# Fitting a helical minibinder to Protein C-ets-1-like

A phenylalanine sat in a loop of the target, just after a pair of prolines, offering its aromatic ring to anything that docked there. It belonged to Protein C-ets-1-like from Bilateria, and the sequence used here may cover just one domain of that protein.

Target sequence: MTEALKASFASWEKEQIRLNIVKDPRQWSESNVAQWLCWAIREFSLEGVTLHQFYMRGKDICSMGKESFLARAPPFMGDILWEHLEILQKGK

Starting binder, 71 residues: SREERIARLKRSYRNLQRFQDRLAERLAEAERGGGAESEREARYLEERLESLADHLERLAVKIRSLEAAAQ

The two are predicted to dock like this:
């Protein structure tokens, strides 16, 4: 899973640095979460994912659980987003 | 620029195809498994693959449309 999306996740690292967003998603503000979603929508050309679906802090997103998270997004799109969040949390 | 958008969309298309291949591998594994958990996993993956296939088709159309507008 991670290997298939490696190039896209590297694109986030560049955007994160450019926007001065902390690496740990559990520390993201609502604004940082919105910026991450904007990146993802553009990177994967997502449809049906909107910022108001996830208008919350990073700690709230990271703590809601996979099932709840996937229910908020269209199929496969939520899977990609959740996997990215898991990877980012492991990077400390 | 339109050229940069096209290139980005093509990269997205390729990366999503790799993701599609990975999901297809997981589906094949689930179909070889037995029991309710394997069946639930297979149904879950089939839904994702159907949605992803529709998305890739729409993305391909979008790329072709942008390329045509550049003519």
């Amino acid at each position: 899973m991670t290997e298939a999306l490696k190039a896209s996740f590297a694109s986030w690292e560049k955007e994160q640095i450019r926007l001065n967003i902390v690496k740990d998603p559990r520390q993201w503000s609502e604004s940082n979460v919105a910026q991450w979603l904007c990146w993802a929508i553009r990177e994967f050309s997502l449809e049906g994912v909107t910022l108001h679906q996830f208008y919350m802090r990073g700690k709230d997103i990271c703590s809601m659980g996979k099932e709840s998270f996937l229910a908020r997004a269209p199929p496969f799109m939520g899977d990609i987003l959740w996997e990215h969040l898991e990877i980012l949390q492991k990077g400390k | 620029s339109r050229e940069e958008r096209i290139a980005r969309l093509k990269r997205s298309y390729r990366n999503l195809q790799r993701f599609q291949d990975r999901l297809a591998e997981r589906l094949a594994e689930a179909e070889r498994g037995g029991g309710a958990e394997s069946e639930r996993e297979a149904r879950y993956l089939e839904e994702r693959l159907e949605s992803l296939a529709d998305h890739l088709e729409r993305l391909a159309v979008k790329i072709r449309s942008l390329e045509a507008a550049a003519q």

That ring was the target's Phe76. The binder's second helix lay across it and the neighboring Pro75, while the first helix ran past the target's Ala4, Leu5, Ser8 and the stretch from Arg42 to Phe44.

All structures and effects on binding were computed by a model, and none was measured. At each step, a script made one swap in the binder, and the variant was ranked against the parent, the best design up to that point.

## The target's N-terminus and Ser45

The swap p.Arg18Ala ranked better than the starting design and became the parent. The arginine, on the first helix, had rested against the target's Ala4, whereas the alanine touched Thr2. Elsewhere, the binder's Arg11 gained a salt bridge to the target's Glu43, and its Asn15 gained a hydrogen bond to Glu43 and contact with Phe44. Trimming a long side chain may have let the helix settle more snugly.

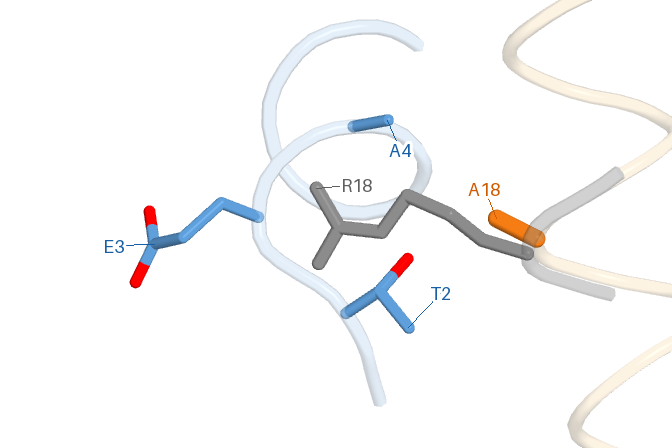
The p.Arg18Ala swap near the target's Thr2, Glu3 and Ala4, with the old side chain in gray, the new one in orange and target residues in blue. Here and below, any dashes link polar atoms that lie close in one sampled model; some don't hold up in repeat predictions, and the text doesn't count them.

With p.Leu59Pro, the design ranked far worse. The leucine, on the second helix, had leaned on the target's Ser45, but the model could not place the proline variant with confidence. Proline lacks the backbone NH that a helix needs for hydrogen bonding, so it probably distorted this part of the binder.

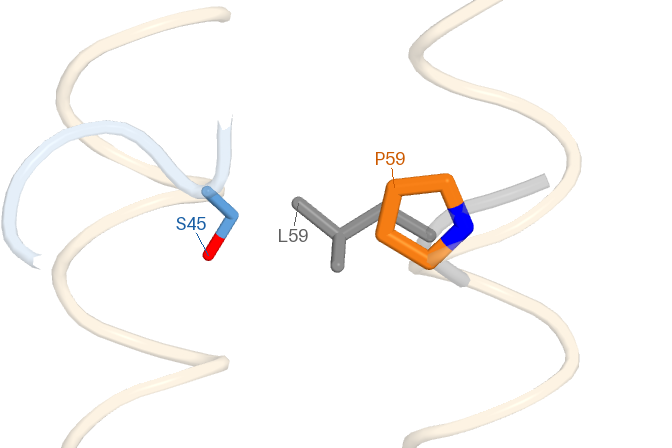
The p.Leu59Pro variant laid onto the parent's pose, beside the target's Ser45.

## The Pro75–Phe76 loop and the binder's tail

The p.Arg48Gln variant ranked better and took over as parent, carrying Ala18 with it. On the second helix, Arg48 had lain against the target's Pro75 and Phe76 and formed a salt bridge with Asp79. Glutamine gave up the bridge, stayed against the loop and hydrogen-bonded to the backbone of Phe76. A shorter, neutral side chain with a polar tip seemed to suit this loop.

Other contacts moved too. The binder's Ala18 now met the target's Ala4 and Leu5, and its Asn15 bonded to the Glu43 backbone. The binder's Ser51 and His55 lost touch with the target's Phe76 and Met77, respectively.

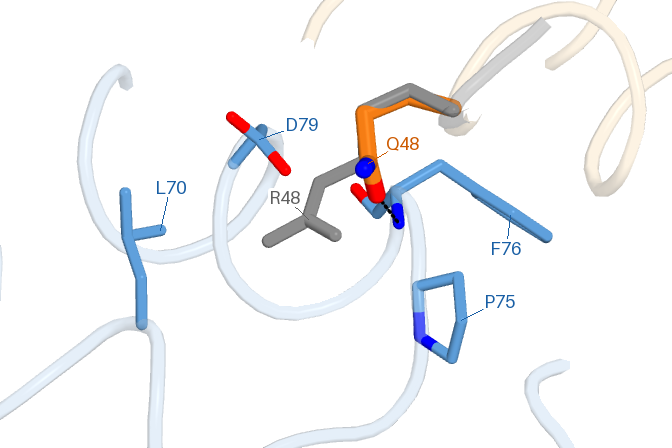
The p.Arg48Gln swap with the target's Leu70, Pro75, Phe76 and Asp79.

The swap p.Gln71Asn left the ranking about level, and the parent was kept. Neither amide made lasting contact with the target from the binder's C-terminal tail, which likely explains the indifference. The binder's Ser51 slipped off the target's Pro75 at no evident cost.

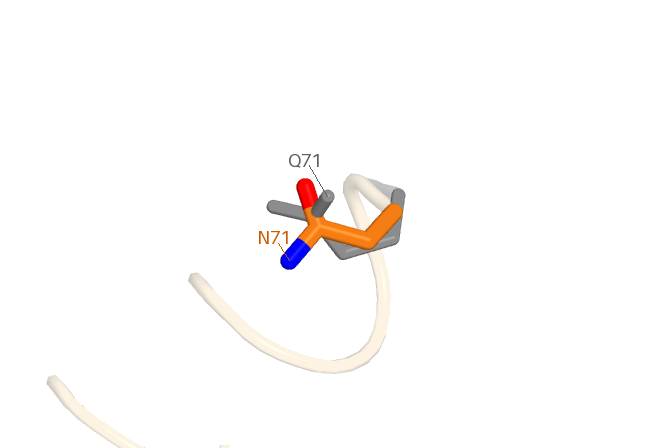
The p.Gln71Asn swap, with no target residue near enough to be drawn.

## Around the target's Phe44

A far worse ranking followed p.Leu16Gln. Leucine, on the first helix, had nestled against the target's Phe44. Glutamine hydrogen-bonded to that residue's backbone instead, and the binder's Asn15 lost its bond to the target's Glu43 side chain. The new polar contact was apparently a poor substitute for a hydrophobic side chain that fitted beside the ring.

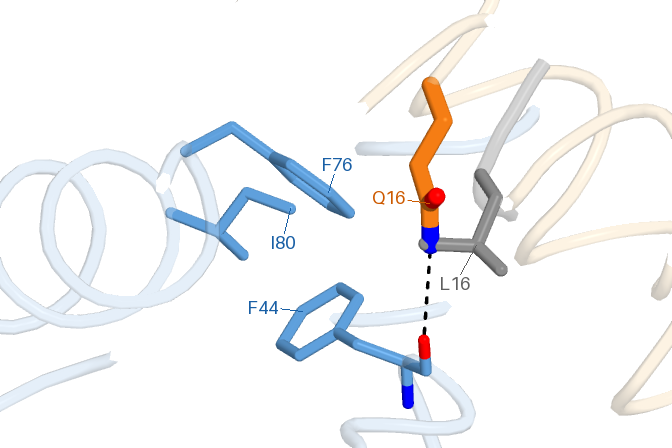
The p.Leu16Gln swap among the target's Phe44, Phe76 and Ile80.

The p.His55Glu variant ranked far below the parent. From the second helix, histidine had hydrogen-bonded to the backbone of the target's Ser45 and touched Glu47 and Phe76. With glutamate, no reliable binding arrangement emerged. Losing the ring and placing a negative charge near the target's Glu47 could both have contributed.

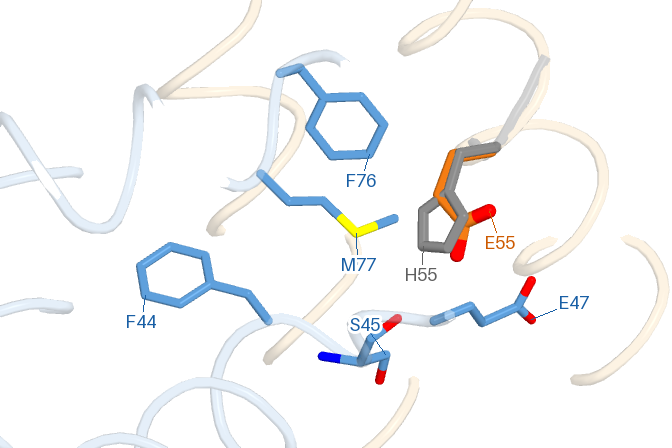
The p.His55Glu variant superimposed on the parent's pose, with the target's Phe44, Ser45, Glu47, Phe76 and Met77.

For p.Asn15His, the ranking was worse. This first-helix asparagine had hydrogen-bonded to the target's Ser8 and to both the side chain and backbone of Glu43, while resting against Ser8 and Phe44. Histidine kept most of that and pressed against Glu43, but lost the backbone bond. The compact amide probably matched the spacing of these partners more closely.

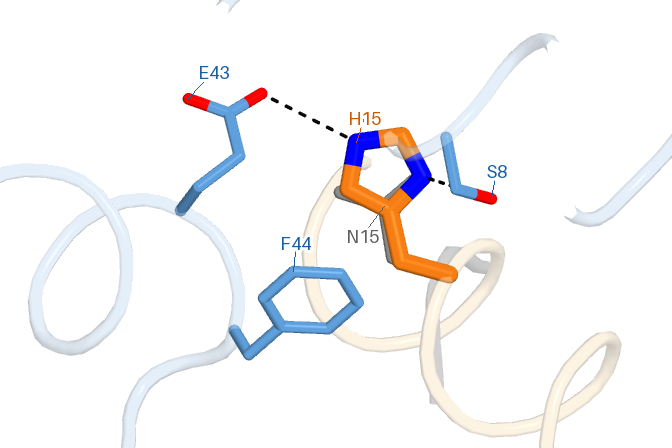
The p.Asn15His swap facing the target's Ser8, Glu43 and Phe44.

The swap p.Ser12Phe ranked far worse. Serine, one helical turn before the binder's Asn15, had touched the target's Phe44 and hydrogen-bonded to Ser45 and the backbones of Arg42 and Glu43. Phenylalanine made none of those bonds, lying against the target's Leu5 and Phe44 as the whole binder shifted.

In the new pose, the binder's Arg8 paired with the target's Glu43 and its Leu16 reached Phe76. However, its Arg5 approached the like-charged Arg42, and its Asn15 lost hold of the target's Ser8 and Glu43 backbone. The ring appeared too bulky for the serine's niche.

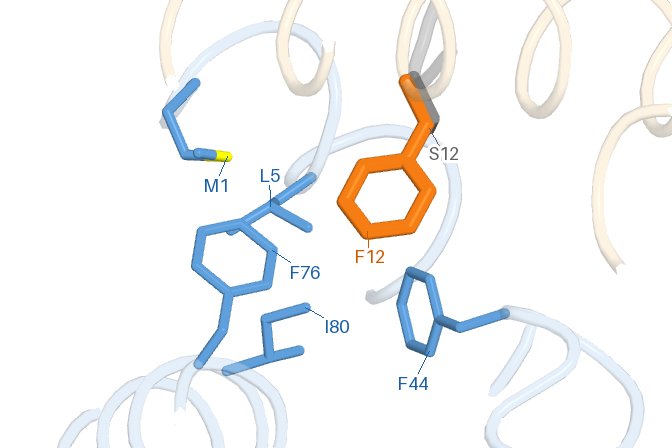
The p.Ser12Phe swap, with the old binder laid onto the new pose and the target's Met1, Leu5, Phe44, Phe76 and Ile80 drawn.

## The target's Arg42–Ser45 edge and the Phe76 loop

The design ranked far worse with p.Arg8Gln. In the parent, this first-helix arginine only grazed the target's Arg42 and Ser45, while glutamine made a hydrogen bond to the Arg42 backbone. Farther along, the binder's Asn15 stopped resting on the target's Ser8, its Ala18 left Leu5, and its Arg26 lost a salt bridge to Glu83. The local contacts did not explain the drop, though the distant losses suggested a change in how the helix sat.

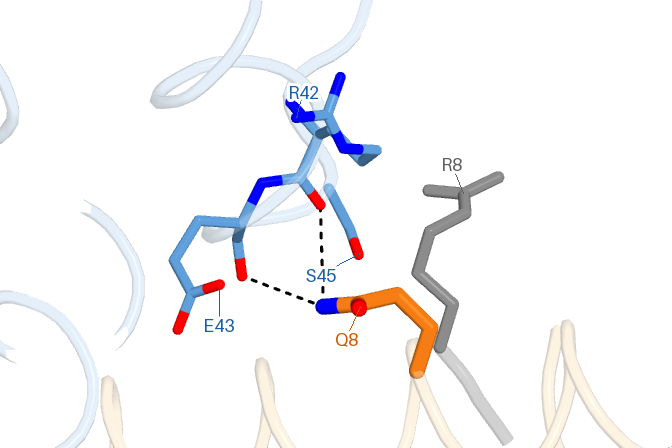
The p.Arg8Gln swap beside the target's Arg42, Glu43 and Ser45.

Relative to the parent, p.Gln48Val ranked far worse. Valine still touched the target's Phe76, but lost glutamine's backbone hydrogen bond and its contact with Pro75. The binder's His55 and Arg58 also let go of the target's Glu47, although its Lys62 picked up a salt bridge there. Of the three residues tried, glutamine seemed to have the best reach and chemistry for the loop backbone. Valine's branching also tends to be unfavorable in helices.

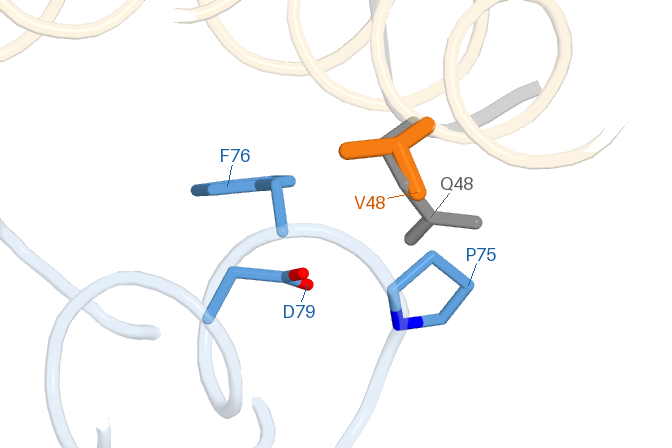
The p.Gln48Val swap with the target's Pro75, Phe76 and Asp79.

The swap p.Leu9Ile ranked far worse as well. Both side chains merely brushed the target's Ser45 from the first helix, so direct contact offered no explanation. The binder's Ser12 did lose its bond to the target's Arg42 backbone, and its Asn15 lost contact with Ser8 and the Glu43 backbone. Moving the side-chain branch closer to the main chain may have unsettled the helix.

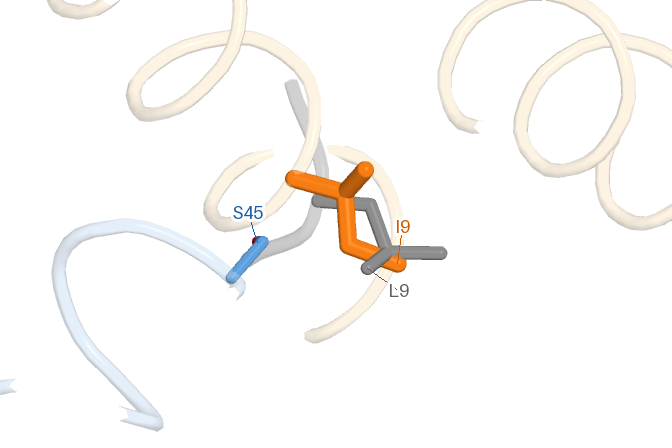
The p.Leu9Ile swap near the target's Ser45.

With p.Ser12Lys, the ranking was far worse than the parent's. Lysine kept the bond to the target's Arg42 backbone and lay along Glu43, but lost serine's other hydrogen bonds and its contact with Phe44. The binder's Asn15 traded several contacts for one with the target's Ala4, and its Lys62 paired with Glu47. Together with the phenylalanine result, this suggested that the position needed a small side chain.

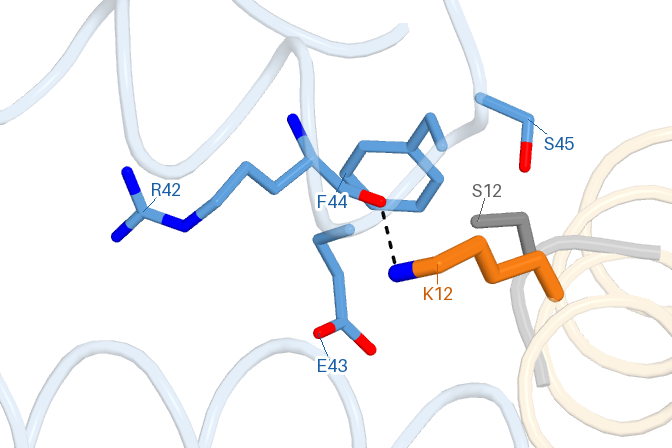
The p.Ser12Lys swap against the target's Arg42, Glu43, Phe44 and Ser45.

## The target's Asp79 and Glu83

The p.Arg22Gln variant ranked far worse. From the first helix, arginine had lain against the target's Leu5 and Glu83, forming a salt bridge with the latter. Glutamine touched only Thr2. The binder's Ser12 also lost bonds to the target's Arg42 and Ser45, and its Asn15 eased away from Ser8. Arginine's length and charge probably anchored this part of the helix.

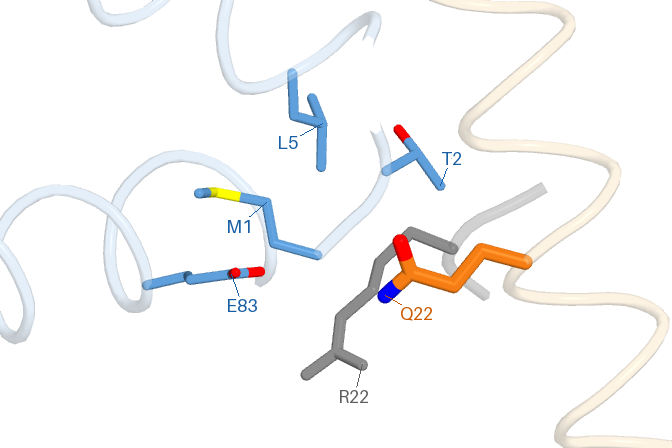
The p.Arg22Gln swap with the target's Met1, Thr2, Leu5 and Glu83.

A far worse ranking came with p.Tyr44Phe. The binder's tyrosine, on the second helix, had rested against the target's Asp79 and hydrogen-bonded to it. Phenylalanine only skimmed Leu70 and Asp79, and the binder's Asn15 again stopped resting on the target's Ser8. Since the two side chains differ only by a hydroxyl, that group's bond to the carboxylate was the likeliest thing missed.

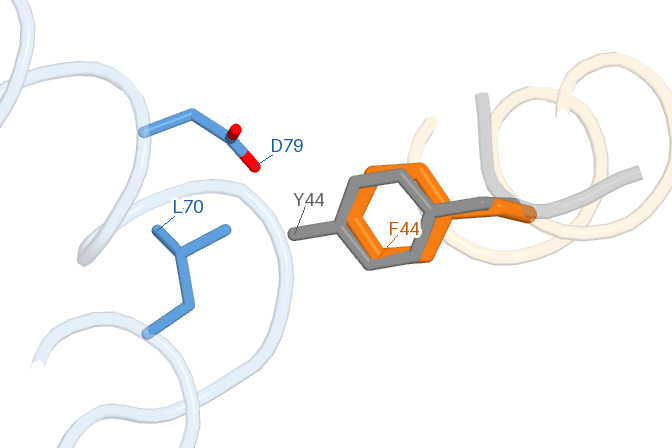
The p.Tyr44Phe swap near the target's Leu70 and Asp79.

## The first helix along the target's Arg42–Phe44

The swap p.Arg8Asp ranked far worse. Arginine's glancing contacts with the target's Arg42 and Ser45 disappeared, and aspartate found no stable partner. The binder's His55 and Lys62 gained contacts, but its Ser12 lost the target's Arg42 backbone, and its Asn15 loosened from Ser8 and Glu43. As with glutamine here, the effect looked indirect, perhaps because arginine helped support the helix.

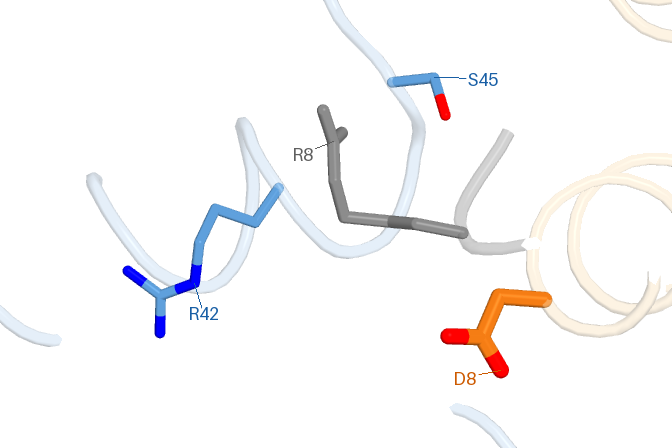
The p.Arg8Asp swap with the target's Arg42 and Ser45.

The p.Arg11Ile design ranked far below the parent. Arginine had formed a salt bridge with the target's Glu43, whereas isoleucine made no persistent contact. The binder's Arg22 reached the target's Met1, but its Ser12 and Asn15 lost backbone bonds to Arg42 and Glu43, respectively. The charge pair may have helped hold those neighbors in register.

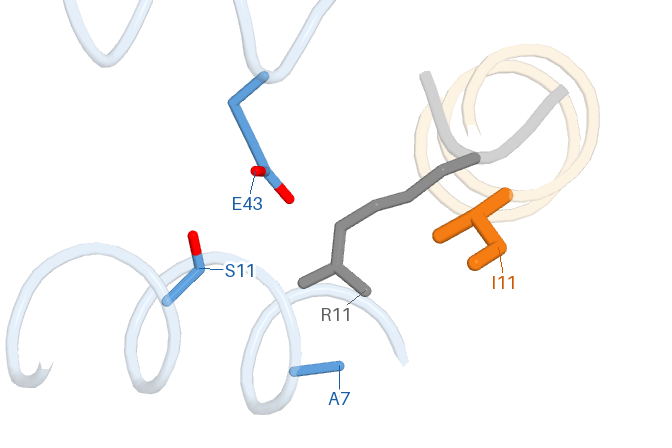
The p.Arg11Ile swap near the target's Ala7, Ser11 and Glu43.

For p.Leu16Tyr, the ranking was far worse. Tyrosine kept leucine's contact with the target's Phe44, bonded to its backbone and extended to Phe76 and Ile80. The binder's Arg8 and Arg11 gained contacts too, but its Ser12 lost its hydrogen bonds to the target's Arg42, Glu43 and Ser45. The larger ring may have pushed the serine out of place. Both glutamine and tyrosine reached the Phe44 backbone, yet neither matched leucine.

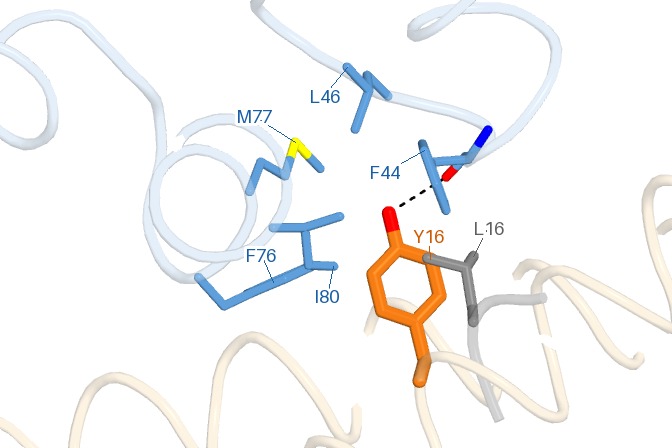
The p.Leu16Tyr swap among the target's Phe44, Leu46, Phe76, Met77 and Ile80.

## The whole interface

The best design was p.Arg18Ala + p.Arg48Gln. It ranked far better than the start, and its interface was predicted with confidence.

Final binder: SREERIARLKRSYRNLQAFQDRLAERLAEAERGGGAESEREARYLEEQLESLADHLERLAVKIRSLEAAAQ

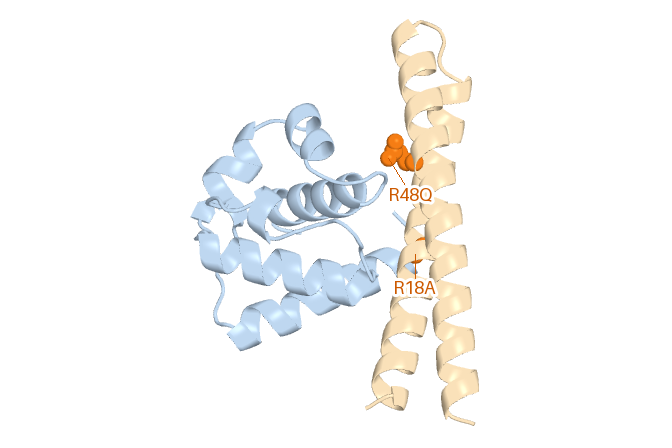
The final complex, with the target in pale blue, the binder in pale orange and the side chains that differ from the start as orange spheres.

## What this target wants from a binder

On the binder's first helix, the predictions favored a small serine at 12 and a compact amide at 15, together hydrogen-bonding to the target's Ser8 and Arg42–Ser45 stretch. Position 16 did best with leucine against the target's Phe44, and position 18 with alanine beside Ala4 and Leu5. Arginines at 11 and 22 supplied charge partners for the target's Glu43 and Glu83.

On the second helix, the predictions favored tyrosine at 44 for the target's Asp79, glutamine at 48 for the Pro75–Phe76 loop, and histidine at 55 for the Ser45 backbone. The binder's Phe19, Leu52 and Arg58 also sat in the modelled interface, but were never varied.

The rankings argued against bulk at binder position 12, polar tips at 16, a short branched side chain at 48, negative charge at 55 and proline at 59. They also favored keeping the binder's Arg8 and Leu9, despite their faint contacts. New contacts often failed to help when existing ones slipped, above all the hydrogen bonds from the binder's Ser12 and Asn15 to the target's backbone.